The target is a DinB-like domain-containing protein from Bacteroidota.

Target sequence: MGVEEIINELSRNPKVFNEMLENLSSDLIIWKSKPTDWCILEIVCHLVDEEKEDFRTRVKHSLETPAKPLIPIHPQNWPAERGYLEQDFGVALKQFTTERNDSILWLRKLINPLWDSAIDHPELGKISALSFLTNWLAHDYHHIRQINAIKHSYLKHNSSDGLTYAGKW

Starting minibinder: LKKLPPKERKALNKRLKKEVRAALKEAKKMKAAGASKEDIADYLEAFKDTISDEELYNMDYKLWDFLRMGTMMADNN

This is the structural model for those sequences.
């Protein structure tokens, strides 16, 4: 998959997320199979913050100032640190759409970007803008899978059926 | 999830740092030996599964970010 295809998929994915997530019950959006799992609300808040502080930022950093060190992040701590469970789901979902659309506008304004431009991590070596861009799309797919797993788990929890008719999950 | 006292958190992160570096070094060896991307990814996922939820919660920002970027690089080409 080339850069243009990756950007096109990133541009489509707000629609995918909105169709998966609109009109969900309040019980489902905060449901957790285990206390340490993320719920759908936390995932959407995470998508917003990852867009702003991880992928868009690190692609831009790699393209524009690759010699500068990255600012470390720990997104696994953000749900507690940033109060994700206290956020409004509809607002967070709309904010993700807005942030992704801003990201796409920025990407499409780039003139002949050097996708092989790379940060030089002191212990890991070179990490390219292309690698951050590619993992940006993989991150979407990871969370799409995670949301479907939560929905499937919620259905199973509220059912007397084992849900194996279509095969193992 | 419990936030560890500072001394215990420091000791945890010192141990995890050694383990993360060893895992990434092993993934690099696997790649040099011709292991597939899938085998390397499976190894790194198994390693990440050894880190408990509480240990992950108490992981330092730099170490967590190092693990995330390191696994991305080990999976590539």
């Amino acid at each position: 998959m080339g850069v243009e295809e990756i950007i096109n998929e990133l541009s489509r994915n707000p629609k995918v997320f909105n169709e998966m997530l609109e009109n969900l019950s309040s019980d489902l959006i905060i449901w957790k199979s285990k206390p340490t799992d993320w719920c759908i609300l936390e995932i959407v808040c995470h998508l917003v913050d990852e867009e702003k502080e991880d992928f868009r930022t690190r692609v831009k950093h790699s393209l524009e100032t690759p010699a500068k060190p990255l600012i470390p992040i720990h997104p696994q701590n953000w749900p507690a640190e940033r109060g994700y469970l206290e956020q409004d789901f509809g607002v967070a979902l709309k904010q993700f759409t807005t942030e992704r659309n801003d990201s796409i506008l920025w990407l499409r304004k780039l003139i002949n970007p050097l996708w092989d431009s790379a940060i030089d991590h002191p212990e890991l070596g070179k990490i390219s803008a292309l690698s951050f861009l590619t993992n940006w799309l993989a991150h979407d797919y990871h969370h799409i899978r995670q949301i479907n797993a939560i929905k499937h788990s919620y259905l199973k929890h509220n059912s007397s059926d084992g849900l194996t008719y279509a095969g193992k999950w | 999830l419990k936030k560890l006292p500072p001394k215990e958190r420091k000791a945890l992160n010192k141990r995890l740092k050694k383990e993360v570096r060893a895992a990434l070094k092993e993934a690099k060896k696997m790649k040099a030996a011709g292991a597939s991307k899938e085998d390397i990814a499976d190894y790194l996922e198994a390693f990440k599964d050894t880190i408990s939820d509480e240990e992950l919660y108490n992981m330092d920002y730099k170490l967590w970010d190092f693990l995330r970027m390191g696994t991305m690089m080990a999976d590539n080409n």

All structures and binding effects described here are computed, and none has been measured.

## Step 1: Positions 64 and 68

Two substitutions are made in the binder's fourth helix: tryptophan 64 to isoleucine and arginine 68 to tyrosine. Trp64 lies against target His74, Pro75 and Gln76, while Arg68 forms salt bridges with target Glu50 and Asp54.

The pair is predicted to be strongly deleterious, and the starting design remains the incumbent. The variant cannot be placed reliably on the target. Losing the broad ring, the positive charge or both may be responsible.

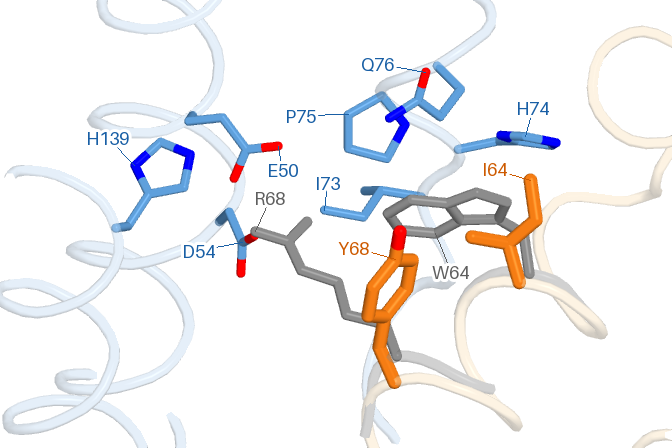
Tryptophan 64 to isoleucine and arginine 68 to tyrosine, overlaid on the earlier pose, with old side chains gray, new ones orange and target residues, including Glu50, Asp54 and His74, blue. In every panel, a dashed line is a polar contact in that particular model; the text goes by what most predictions agree on, which may be fewer bonds.

## Step 2: Position 68

The binder's partner for target Glu50 and Asp54 now changes alone, from arginine 68 to lysine.

This is predicted to be neutral, and the incumbent keeps arginine. Lysine makes the same salt bridges, although binder Asp53 loses its hydrogen bond to target Thr36. Either long, positively charged side chain appears to satisfy this acidic patch.

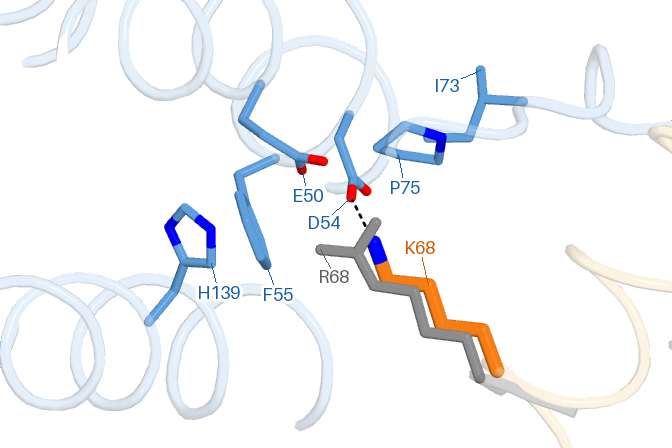
Arginine 68 to lysine, with target Glu50 and Asp54.

## Step 3: Position 64

Changing tryptophan 64 to tyrosine alters the binder ring that rests on target His74, Pro75 and Gln76.

The variant ranks better and becomes the incumbent. Tyr64 meets the same residues, while binder Met73 loses touch with target Leu124. A smaller aromatic may fit this surface more comfortably, but the contacts do not explain the gain.

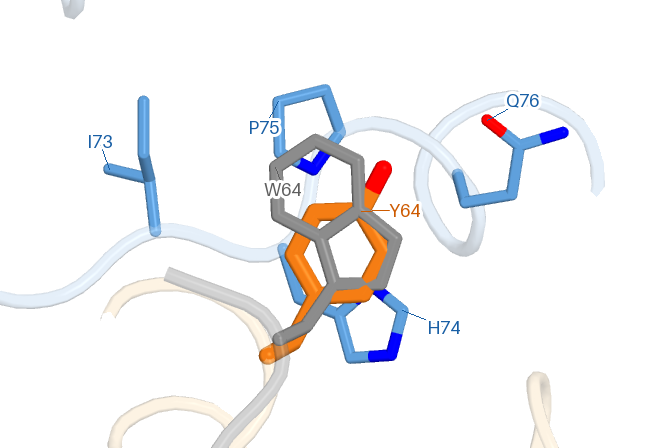
Tryptophan 64 to tyrosine, beside target His74, Pro75 and Gln76.

## Step 4: Position 66

Next comes phenylalanine 66 to methionine, also in the fourth helix. The phenyl ring sits against target His121, Glu123 and Leu124.

The result is expected to be a much stronger binder, and methionine is carried forward. Met66 keeps those neighbours, and binder Leu24 now reaches target Leu124. Binder Asp53 loses its hydrogen bond to target Thr36, and binder Met73 its contact with target Ile127. A flexible nonpolar chain plausibly follows this surface more closely than a rigid ring.

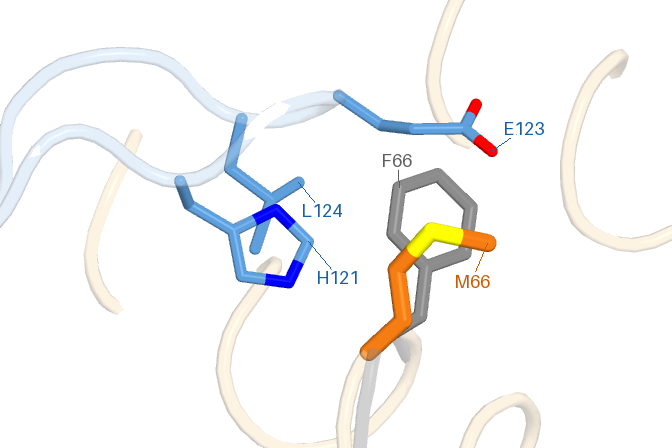
Phenylalanine 66 to methionine, with target His121, Glu123 and Leu124.

## Step 5: Positions 65 and 66

This step combines aspartate 65 to histidine with methionine 66 to glycine. In the fourth helix, Asp65 forms a salt bridge with target Arg58 and touches target Pro72, while Met66 meets target His121, Glu123 and Leu124.

The combination ranks far worse and is dropped. No dependable model of the complex emerges. Histidine removes the negative charge, while glycine removes a side chain and tends to destabilize helices, so either could account for the loss.

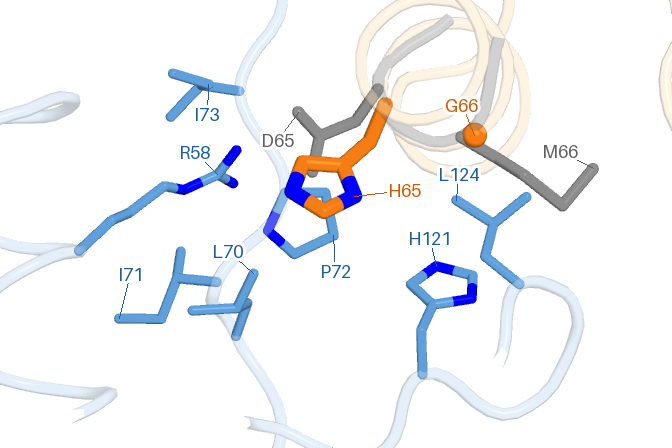
Aspartate 65 to histidine and methionine 66 to glycine, overlaid on the earlier pose near target Arg58, Pro72, His121 and Leu124.

## Step 6: Positions 56 and 61

Leucine 56 to phenylalanine, in the third helix, accompanies tyrosine 61 to proline, early in the fourth. Leu56 touches target Gln76 and makes a backbone hydrogen bond to target His74. Tyr61 lies along target Pro72, Ile73, His74 and Glu81, hydrogen bonding to the last.

Together they are predicted to be beneficial, and both enter the incumbent. Phe56 keeps the backbone bond without the Gln76 contact, and Pro61 touches only Pro72 and His74. Binder Met69 and Met73 gain contact with target Leu124. Proline is often comfortable in a helix's first turn and may steady this one, but neither substitution can be credited separately.

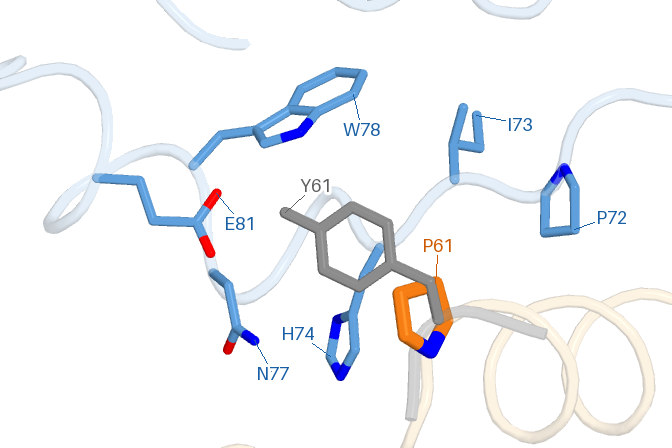
Tyrosine 61 to proline, with target Pro72, Ile73, His74 and Glu81.

## Step 7: Position 56

Phenylalanine 56 to alanine shortens a binder residue whose link to target His74 is a backbone hydrogen bond.

Alanine gives a poorer predicted binder, so phenylalanine stays. The hydrogen bond survives, but binder Pro61 parts from target Pro72. The larger side chain may help position its neighbours in this setting, though its own target contacts offer no explanation.

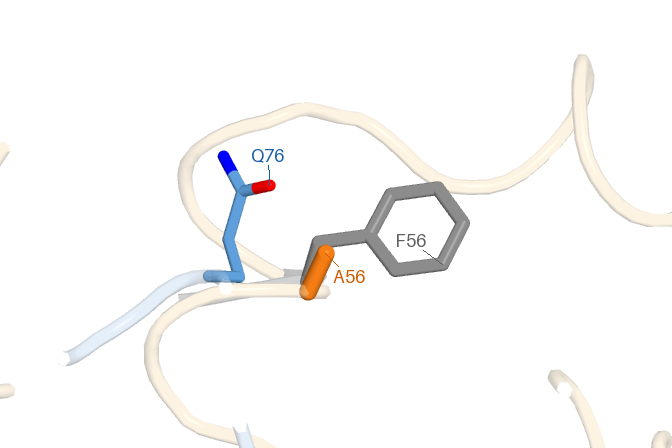
Phenylalanine 56 to alanine, near target Gln76.

## Step 8: Position 70

Glycine 70 to leucine adds a side chain where the fourth helix only grazes target Leu124.

The substitution is predicted to be harmful and is not kept. Leucine makes no firmer contact there. Elsewhere, binder Leu1 and Leu24 reach target Thr36 and Glu123, respectively, binder Asn76 hydrogen bonds to target Ser128, and binder Arg68 is no longer close to target Arg58. However, binder Tyr57 loses its backbone hydrogen bond to target Asn77, and Pro61 leaves target Pro72. The added bulk may shift how the binder sits.

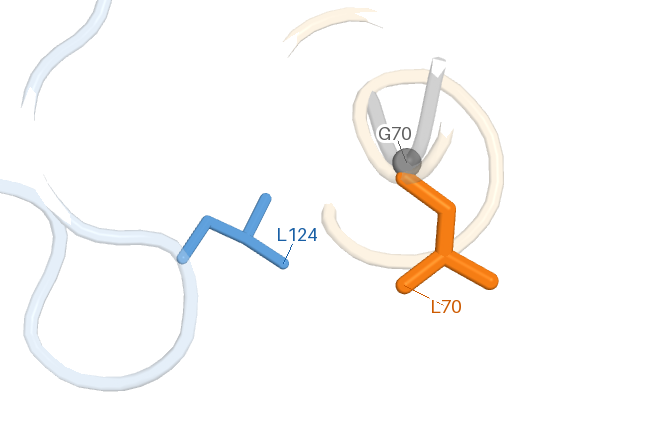
Glycine 70 to leucine, near target Leu124.

## Step 9: Position 73

Farther along the fourth helix, methionine 73 to tyrosine replaces a side chain that rests against target Leu124.

A much weaker binder is expected, and the incumbent stands. Tyr73 only brushes Leu124, which also loses contact with binder Met69. Binder Arg68 leaves target Pro75, while binder Met72 gains target Asn135. The stiff ring probably cannot settle where methionine does.

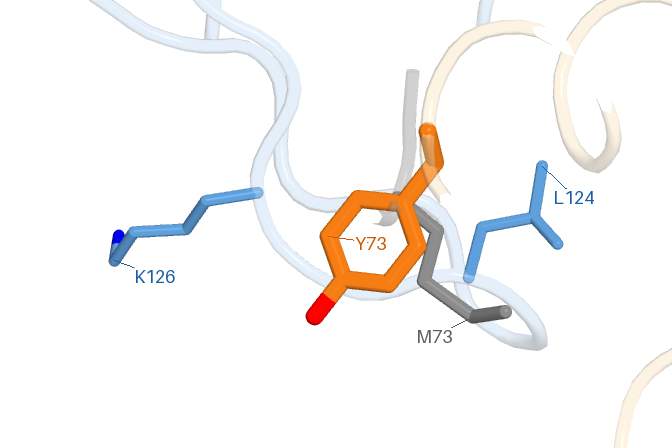
Methionine 73 to tyrosine, with target Leu124 and Lys126.

## Step 10: Position 76

Asparagine 76 to tyrosine alters the binder's terminal loop, where asparagine hydrogen bonds to the backbone of target Lys126.

The change is predicted to be harmless but offers no advantage, so Asn76 remains. Tyrosine finds no lasting partner on the target. The lost bond probably contributes little, as is common where water can substitute at the edge of an interface.

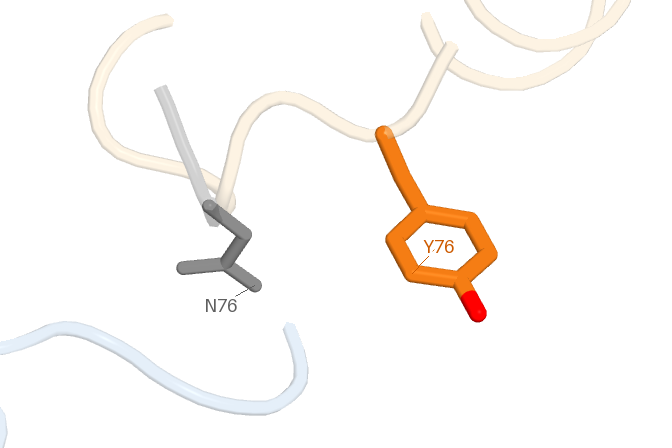
Asparagine 76 to tyrosine, with the earlier binder overlaid on the new pose and no target residue near enough to draw.

## Step 11: Positions 56 and 70

Phenylalanine 56 to alanine and glycine 70 to leucine are now combined. In the incumbent, Phe56 makes a backbone hydrogen bond to target His74, and Gly70 skims target Leu124.

Although each ranks worse alone, the pair is predicted to be neutral, and the incumbent is unchanged. Both local contacts persist. Binder Leu24 gains target Glu123, and binder Asn76 hydrogen bonds to the Leu124 backbone. Binder Tyr57 loses its backbone bond to target Asn77, while Pro61 and Met69 part from target Pro72 and Ile127, respectively. These shifts do not explain the recovery, but the effect of side-chain size at one position seems to depend on the other.

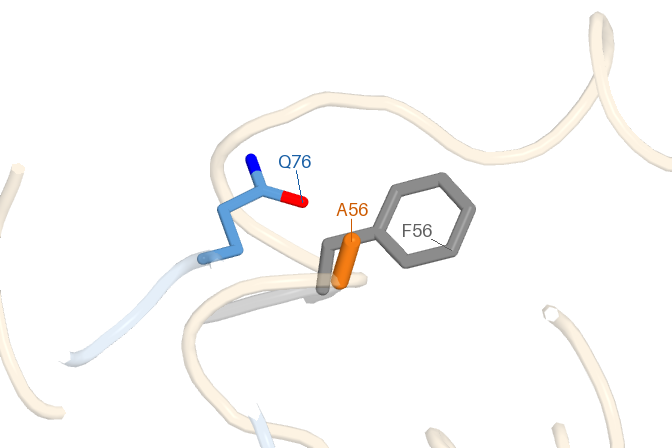
Phenylalanine 56 to alanine in the paired variant, near target Gln76.

## Step 12: Position 68

Arginine 68 to glutamine puts an uncharged polar group in the fourth helix. The arginine pairs with target Glu50 and Asp54, touches target Pro75 and lies near the similarly charged target Arg58.

Glutamine is predicted to be deleterious and is set aside. It holds no consistent contact with the target. Given that lysine is tolerated in step 2, attraction to the acidic patch appears to outweigh any repulsion from Arg58.

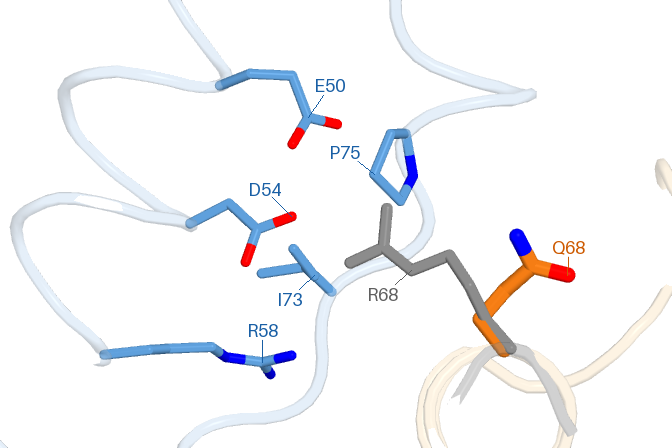
Arginine 68 to glutamine, with target Glu50, Asp54, Arg58 and Pro75.

## Step 13: Position 61

Proline 61 to leucine replaces the compact binder ring lying against target Pro72 and His74.

This variant ranks worse, so proline is retained. Leucine keeps both contacts and adds target Ile73. Down the helix, Arg68 loses target Pro75, Met69 loses target Leu124, and Met72 exchanges target Ile127 for Asn135. A larger local footprint may come at the cost of seating the whole helix less well.

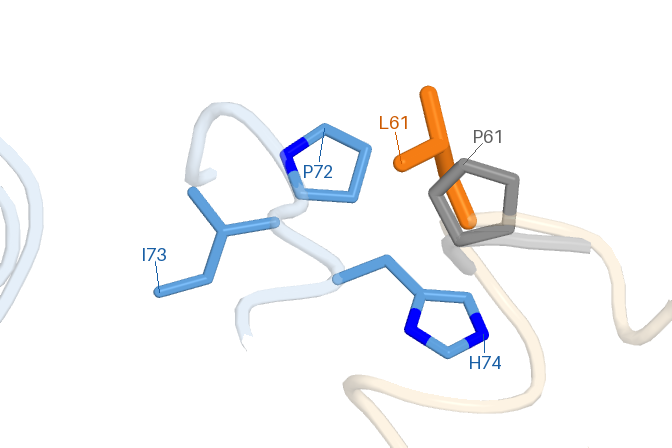
Proline 61 to leucine, with target Pro72, Ile73 and His74.

## Step 14: Position 73

Methionine 73 to tryptophan places a large aromatic where the binder's methionine meets target Leu124.

The variant is a far poorer predicted binder and is discarded. Trp73 touches Leu124 and hydrogen bonds to its backbone, yet binder Met69 loses that same target residue. As with tyrosine, a bulky ring seems to disturb neighbouring packing.

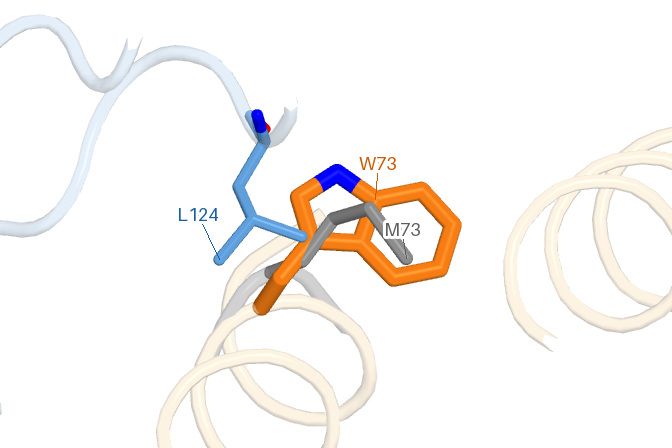
Methionine 73 to tryptophan, beside target Leu124.

## Step 15: Position 73

Methionine 73 to arginine exchanges the binder's nonpolar contact with target Leu124 for a long, charged side chain.

Arginine is predicted to be very harmful, and methionine stays. The variant has no trustworthy bound arrangement, so its contacts are unknown. Flexibility alone appears insufficient, probably because a charge is costly to bury against leucine.

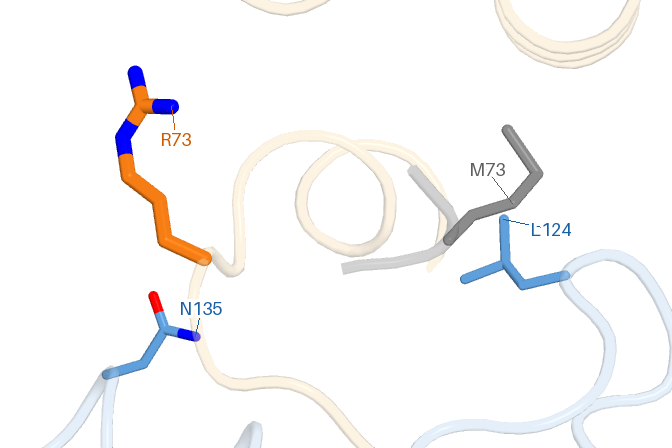
Methionine 73 to arginine, overlaid on the earlier pose near target Leu124 and Asn135.

## The resulting design

The best design is the incumbent from step 6, which ranks far better than the start. It carries leucine 56 to phenylalanine, tyrosine 61 to proline, tryptophan 64 to tyrosine and phenylalanine 66 to methionine, and its interface is predicted with confidence.

Final sequence: LKKLPPKERKALNKRLKKEVRAALKEAKKMKAAGASKEDIADYLEAFKDTISDEEFYNMDPKLYDMLRMGTMMADNN

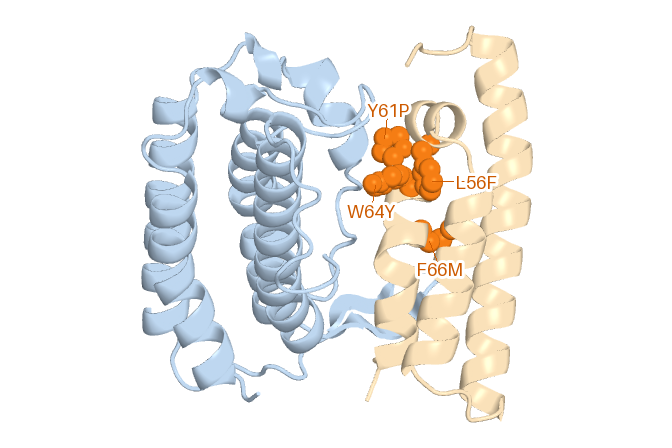
The final complex, with the target pale blue, the binder pale orange and side chains that differ from the start as orange spheres.

## What the target asks of a binder

The predictions favor an interface carried mainly by the binder's fourth helix. Its methionines at 66, 69, 72 and 73 cover a largely nonpolar surface around target Leu124, Ile127 and Phe132. Methionine is strongly preferred to phenylalanine at 66 and to tyrosine, tryptophan or arginine at 73, while 69 and 72 are untested.

Complementary charges adjoin this patch. Binder position 68 is best kept positive, as arginine or lysine, facing target Glu50 and Asp54. Binder Asp65 pairs with target Arg58, although its contribution is never isolated.

Along target Pro72 to Gln76, the models favor binder Tyr64 over tryptophan, together with the combination of Phe56 and Pro61. Binder residues 56, 57 and 59 add backbone hydrogen bonds to target His74 and Asn77, whereas the bond from binder Asn76 appears dispensable.

The predictions argue against large rings or a positive charge at 73, loss of charge at 68 and leucine at 61. Alanine at 56 and leucine at 70 are each disfavored alone and bring no gain together.